The starting design is a nanobody that lies across a long loop and the adjoining helix of its target, barstar (barnase inhibitor) from Actinomycetes, using all three CDRs and one face of its framework.

Target: MGPVRGGGKPLRRPAGAAPAPLRAAAGVPAAGRPAVPNLWAPFDATGRARWLDPALHHWPGQDRPAGGTYHLDGRHVTDAEGFFCALGEAVNGPGGYFGRCLNGLSDALTGGFGATGPFTLVWHDHETARRCLGVRPLTAYPVTFPELLSFFREKHVEVVLA

Starting design: QVQLVETGGGLVQPGGSLRLSCTASGYTASYSLDNWVRQAPGKGLEWLSGINEEGDSTYYVDSVKGRFTISRDNAKNTLYLQMNSLQPDDTAVYFCARVVIDEEEEELFTYWGQGTQVTVSS

Co-folded model of the target and the binder:
């Protein structure tokens, strides 16, 4: 309650008793790396791919051991880039990184990016990806939802669909 | 360096409407997008909505979809959140947040406004 200079005093006498704007200084997030998940969601595929460039530099310092459980928010996984953005945040928190293609994900599962496979991945709102992933030119293998499930099975990552 | 200022908060009765504005200044040439985030009393930050730089792709958390509308006016460098059918559990401090990708440093920066209080009470 004491935000701006000159201080708020809603029950004070009429001398300047207008409600002061609520001060948010103590609760204001600091500028810096993302503090909440999903800030990437409004990008198209190109912008999501650009998100992954700086995310790569988020070094967790030490891998968590195998056998953990991570929760993927699938609400915005409408393309492969979105899957990797969401996966990075599931494993390493807001703005986090855990691969940007299947080869990179395979490498990340061996360590060096915050977690070691195998682990459990709880995929919330998975139907978005089931519906949307895999729309690609005929000259390339699409990254489809069934292909991701097969990839995770081969890597001994248990996927729980929620 | 980006500076964000929110306005438009206040006290409103249940079922009412408010329009929040967020004016940005100090813009640098970086790829960016804008979001609304709120913090209810005693809770953490909750992402609500985001919009791309062009203003033609919008995203919402399920609890506000259909009631809240994000938009922007690039000529005024202003982000908006139209909030309809407000309920007491929408009471929170509302922040605008701009994500900037600094391609030279390959860094993500999230800049925040100071927040504006929205109180929904009889």
């Amino acid at each position: 309650m004491g935000p701006v200079r000159g201080g708020g005093k809603p029950l004070r006498r009429p001398a300047g008793a207008a409600p002061a704007p609520l001060r948010a200084a103590a609760g204001v997030p600091a500028a810096g790396r993302p503090a909440v998940p999903n800030l990437w969601a409004p990008f198209d595929a190109t912008g999501r791919a650009r998100w992954l460039d700086p995310a790569l530099h988020h070094w967790p310092g030490q891998d968590r051991p195998a056998g953990g459980t991570y929760h993927l928010d699938g609400r915005h996984v409408t393309d492969a880039e979105g899957f990797f953005c969401a996966l990075g945040e599931a494993v390493n928190g807001p703005g986090g990184y855990f691969g940007r293609c299947l080869n990179g994900l395979s490498d990340a599962l061996t360590g060096g990016f915050g977690a070691t496979g195998p682990f459990t991945l709880v995929w919330h709102d998975h139907e978005t990806a089931r519906r949307c992933l895999g729309v690609r030119p005929l000259t390339a293998y699409p990254v489809t939802f069934p292909e991701l499930l097969s990839f995770f099975r081969e890597k001994h990552v248990e996927v729980v669909l929620a | 360096q980006v500076q964000l200022v929110e306005t438009g908060g206040g006290l409103v009765q249940p079922g009412g409407s408010l329009r929040l504005s967020c004016t940005a200044s100090g813009y640098t040439a970086s790829y960016s997008l804008d979001n609304w985030v709120r913090q209810a009393p005693g809770k953490g930050l909750e992402w609500l909505s985001g919009i791309n730089e062009e203003g033609d792709s919008t995203y919402y958390v399920d609890s506000v979809k259909g009631r809240f509308t994000i938009s922007r006016d690039n000529a005024k460098n202003t982000l908006y959140l139209q909030m309809n059918s407000l309920q007491p559990d929408d009471t929170a401090v509302y922040f605008c947040a701009r994500v900037v990708i600094d391609e030279e440093e390959e860094e993500l920066f999230t800049y925040w406004g100071q927040g504006t209080q929205v109180t929904v009470s009889s």

Nothing is measured in a lab: the structures and the effect of each substitution are computed predictions. Numbering is sequential along each chain, not by an antibody scheme.

Framework residues V37, L45, F95 and W112 cover target V28, P29 and V36, while Y31, L33 and N35 of CDR1 and Y59 of CDR2 follow the target from L39 to R50. CDR3 spans loop and helix, with V99, I101 and L108 gathered around target W51, and E103 and E107 forming salt bridges to target R50 and R33. Each mutant is built on the running best, initially this design, and compared with it.

F109Y, in CDR3, is predicted to be neutral. The phenylalanine rests on target G32, whereas the tyrosine lies against target P19. One contact replaces another with no evident gain, and F109 stays.

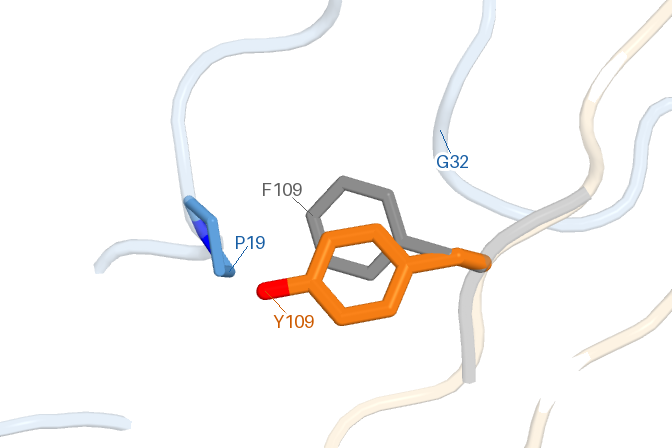
F109Y near target P19 and G32, with the old binder laid onto the new pose, the old side chain gray, the new one orange and target residues blue. Dashes in these pictures mark polar contacts in a single prediction; the discussion ignores those that don't recur across predictions.

V99I, also in CDR3, is computed to be unfavorable. Isoleucine touches the same target residues as valine, L39 and W51, and the binder even adds contacts with target T46 and R50 elsewhere. The contacts don't explain the loss, though the extra carbon may fit poorly.

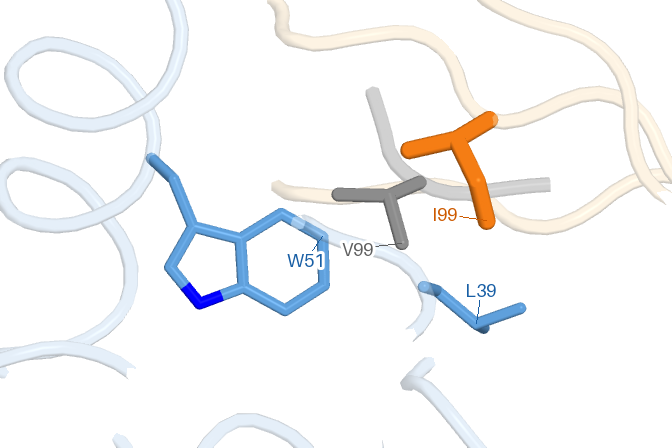
V99I beside target L39 and W51.

E107L is predicted to be tolerated, without any gain. The salt bridge to target R33 disappears, the leucine only grazes target P54, and binder Y59 leaves target H76. Apparently that charge pair contributes little.

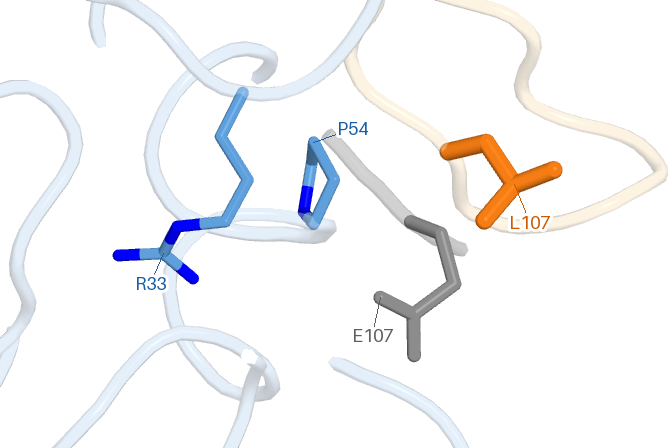
E107L with target R33 and P54.

At the next position, L108I comes out neutral in the prediction. Leucine nestles among target P34, W51, P54 and H58; isoleucine keeps the prolines and tryptophan and exchanges H58 for A55. This nonpolar patch seems to accept either branching pattern.

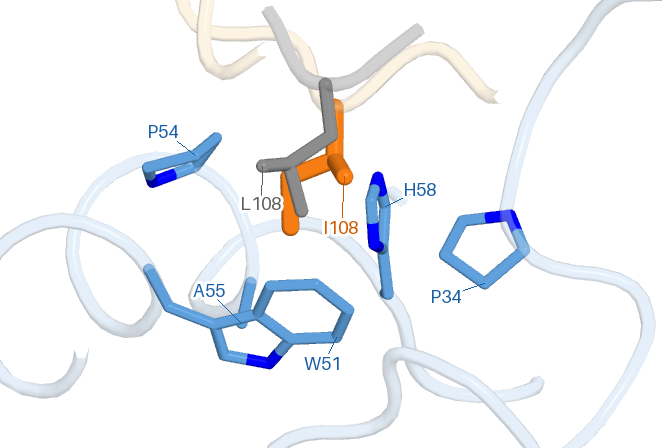
L108I among target P34, W51, P54, A55 and H58, with the old binder laid onto the new pose.

L108A is predicted to be severely damaging. The binder can no longer be placed reliably, so there are no new contacts to read. A methyl group is probably too short to fill the space between target P34, W51 and P54 as leucine and isoleucine do.

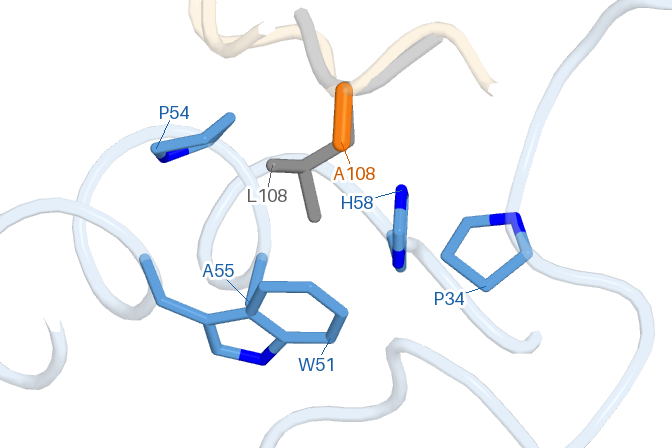
L108A laid onto the earlier pose, near target P34, W51 and P54.

The F109S mutant is predicted to be neutral. Serine barely reaches target G32, where the phenyl ring rested, which suggests that the ring adds little to the interface.

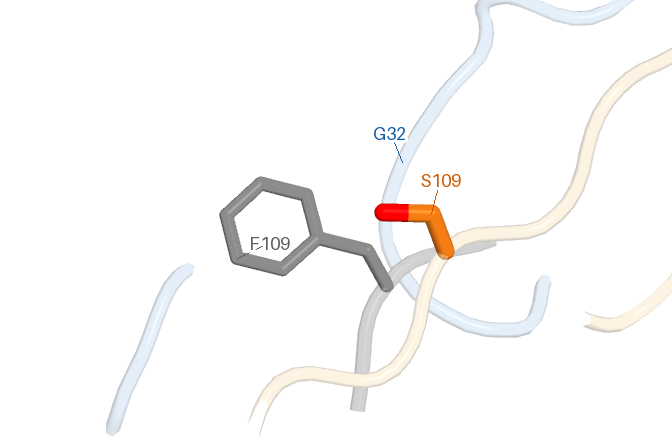
F109S next to target G32.

In CDR1, Y31R is computed to be strongly unfavorable. Tyrosine lies against target F43, G47 and R50, and with arginine no dependable pose emerges. Losing the aromatic face and bringing a positive charge toward target R50 could both contribute.

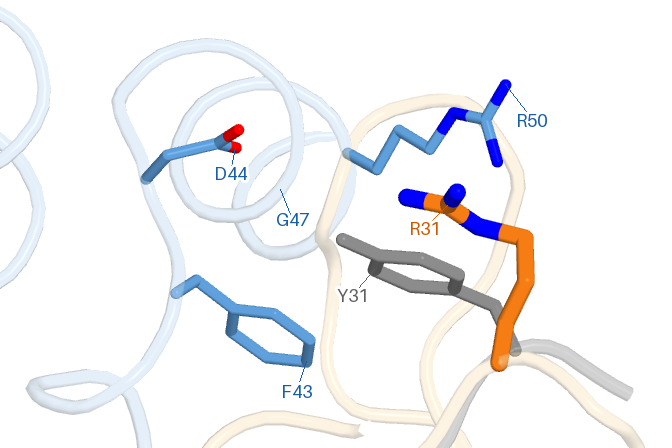
Y31R laid onto the earlier pose, near target F43, D44, G47 and R50.

E107D is predicted to be tolerated. The shorter acid loses the salt bridge to target R33 and just brushes target P54 and H58, while binder E103 settles against target R50. As with leucine here, the bridge looks dispensable.

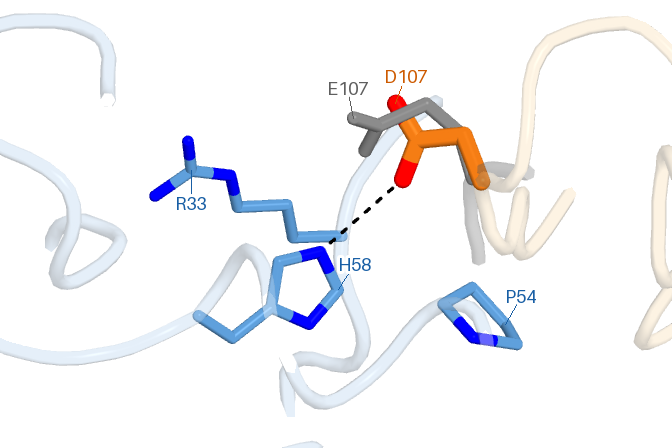
E107D with target R33, P54 and H58.

For Y31K, the predicted effect is highly deleterious. The tyrosine's packing on target F43, G47 and R50 again gives way to an uncertain pose. Both replacements are flexible cations, so they cannot separate the cost of the charge from that of the missing ring. The starting design remains the running best.

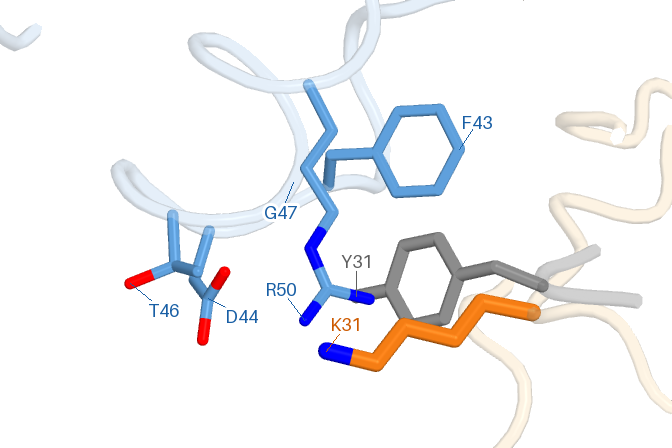
Y31K laid onto the earlier pose, near target F43, G47 and R50.

T110V is predicted to be beneficial and becomes the running best. The backbone hydrogen bond to target G32 persists, and valine adds packing against target P34 and L39. Exchanging a hydroxyl for a methyl preserves the shape while presumably suiting those nonpolar neighbors better. Elsewhere, binder V99 and E103 gain packing on target F43 and R50, and binder Y59 loses target H76.

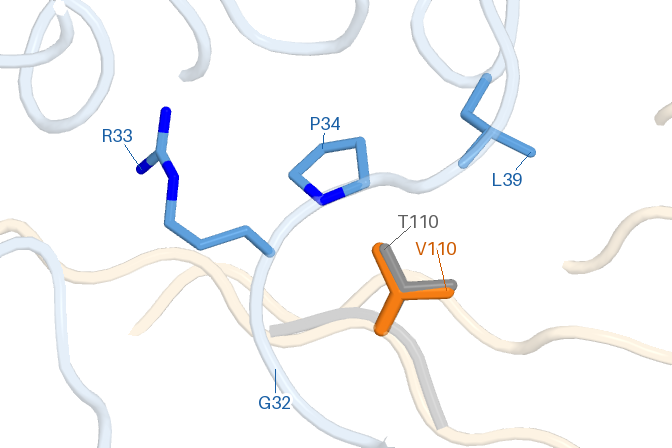
T110V with target G32, P34 and L39, the old binder laid onto the new pose.

On this new background, V99I is predicted to be deleterious. Valine now contacts target L39, F43 and W51, and isoleucine loses F43 despite being larger. Taken with the earlier result, this suggests a site that valine already fills.

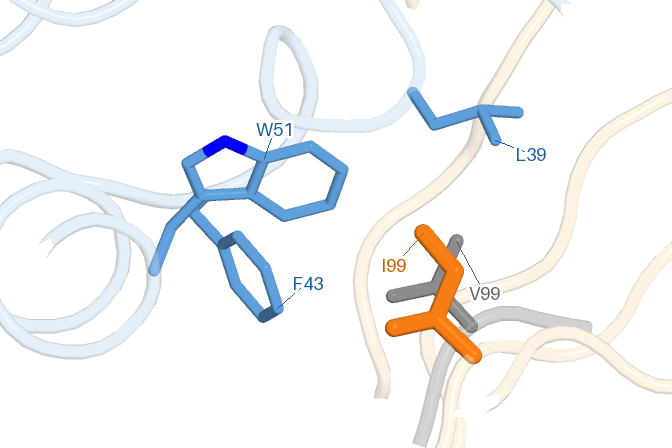
V99I among target L39, F43 and W51.

F109M is computed to be favorable and is carried forward with T110V. In the running best, phenylalanine only skims target G32, whereas methionine lies against both A31 and G32. A flexible, unbranched chain may follow this stretch of small residues better than a rigid ring, while reaching farther than serine.

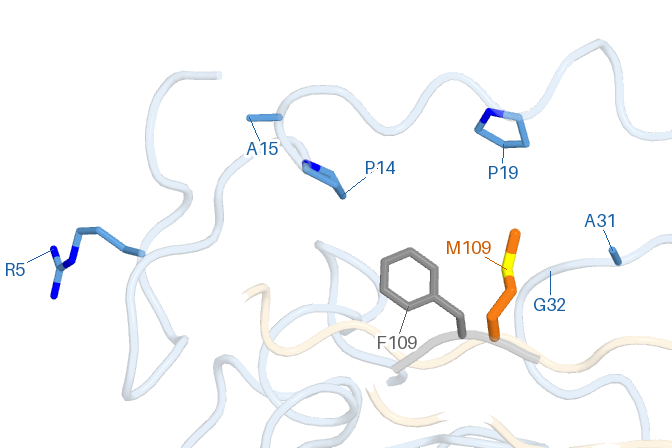
F109M with target A31 and G32, and R5, P14, A15 and P19 nearby.

E104W is predicted to be neutral and is not kept. Neither side chain makes a lasting contact with the target, so the large ring seems to have nothing to bury against. Binder E106 loses its packing on target D53 at no apparent cost.

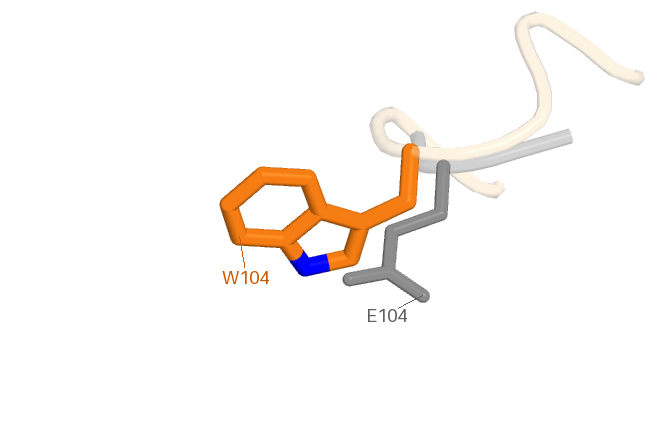
E104W, with no target residue close enough to be drawn.

L108E is computed to be very unfavorable. Leucine sits against target P34, W51 and P54, and the glutamate mutant has no trustworthy pose. Burying a carboxylate there would likely cost its hydration with nothing in return, so the site appears to need nonpolar character as well as bulk.

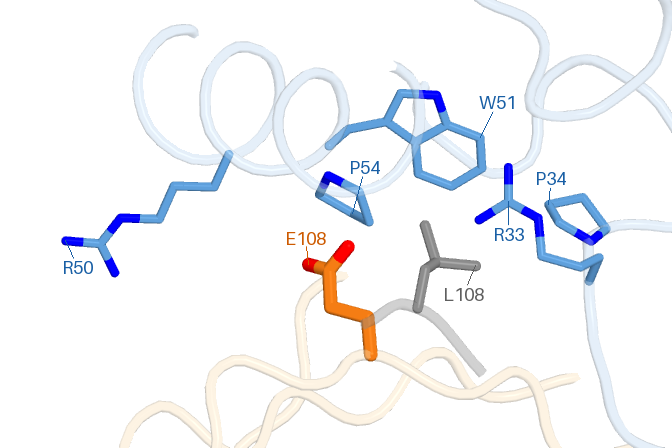
L108E laid onto the earlier pose, near target P34, W51 and P54.

The reversion V110T is predicted to be damaging, so valine stays. Threonine retains the backbone hydrogen bond to target G32 but gives up target P34 and L39. Among other rearrangements, binder V99 loses target F43. This mirrors the forward substitution and supports nonpolar packing as the source of valine's advantage.

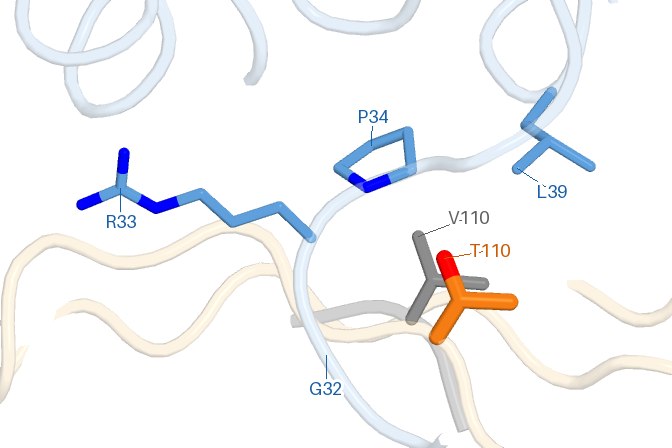
V110T with target G32, P34 and L39.

In CDR2, G50I is predicted to be strongly deleterious. Glycine scarcely touches target P42; isoleucine presses on target L39 and P42, but the binder shifts. New contacts form, including a hydrogen bond from binder S57 to the target P42 backbone, while binder N35 loses target L39 and binder V37 and L45 lose target V36. The added bulk seems to lever the framework out of place.

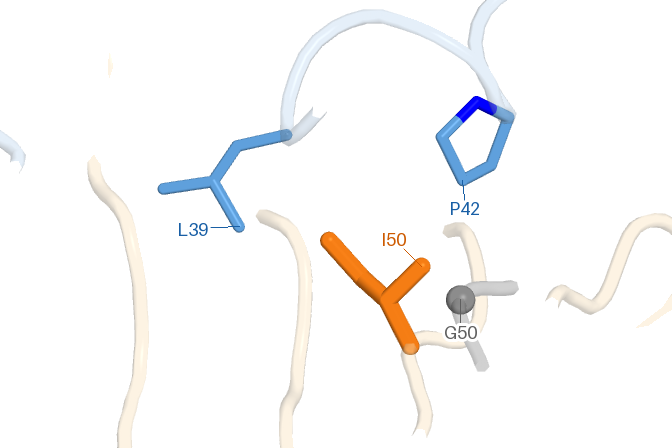
G50I beside target L39 and P42.

L33N, in CDR1, is predicted to be advantageous and joins the running best. Asparagine keeps leucine's contacts with target P42 and F43 and adds a hydrogen bond to the backbone of target L39. An amide of similar size plausibly satisfies a backbone group that leucine could only cover. Binder W47 also gains target V36, and binder Y59 recovers target H76.

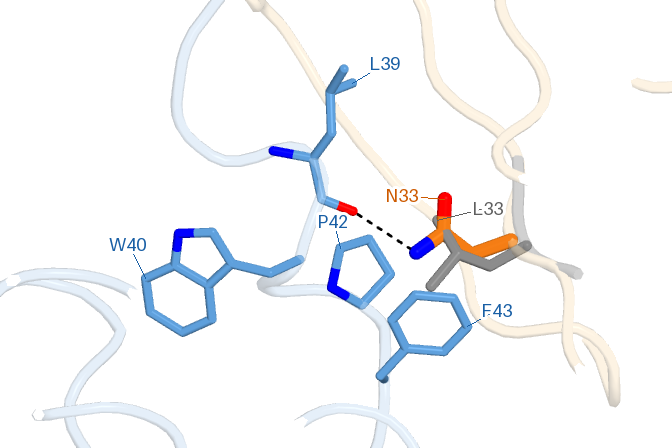
L33N with target L39, W40, P42 and F43.

V110W is computed to be markedly unfavorable. Tryptophan still touches target P34 and L39 and reaches A35, but the pose moves, the backbone hydrogen bond to target G32 breaks, and binder M109 leaves that glycine too. The indole is probably too large to let the two backbones meet.

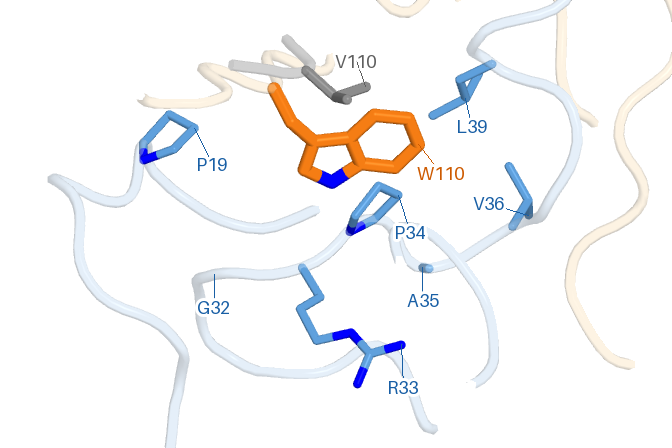
V110W with target G32, P34, A35 and L39.

The best design overall is L33N+F109M+T110V, which is predicted to be far better than the start and has a confidently modelled interface.

Final design: QVQLVETGGGLVQPGGSLRLSCTASGYTASYSNDNWVRQAPGKGLEWLSGINEEGDSTYYVDSVKGRFTISRDNAKNTLYLQMNSLQPDDTAVYFCARVVIDEEEEELMVYWGQGTQVTVSS

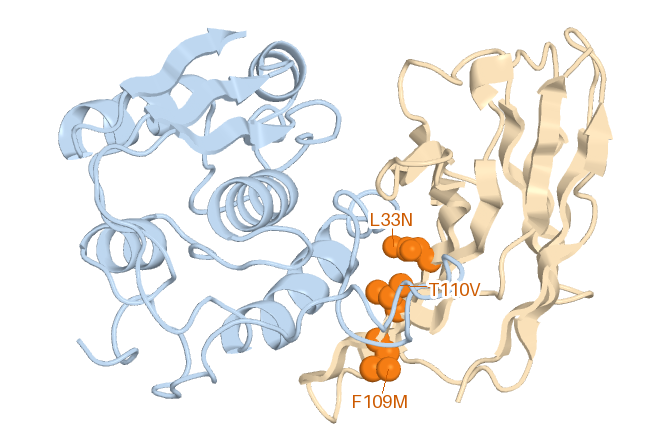
The final complex, with the target pale blue, the binder pale orange and the side chains of L33N+F109M+T110V as orange spheres.

Against this target, the predictions favor closely fitted nonpolar side chains over target P34, L39, F43, W51 and P54. On the binder, that means leucine or isoleucine at 108, valine at 99, and a valine at 110 that packs while preserving the backbone hydrogen bond to target G32. They also favor tyrosine at 31 against target F43 and R50, asparagine at 33 to bond with the target L39 backbone, and methionine at 109 along target A31 and G32. Binder positions 104 and 107 appear permissive for the substitutions tried.

The predictions argue against a cation in place of binder Y31, a tiny or acidic residue at 108, and extra bulk at 50, 99 or 110. A larger side chain can touch more of the target and still be computed to do much worse when it displaces the rest of the interface.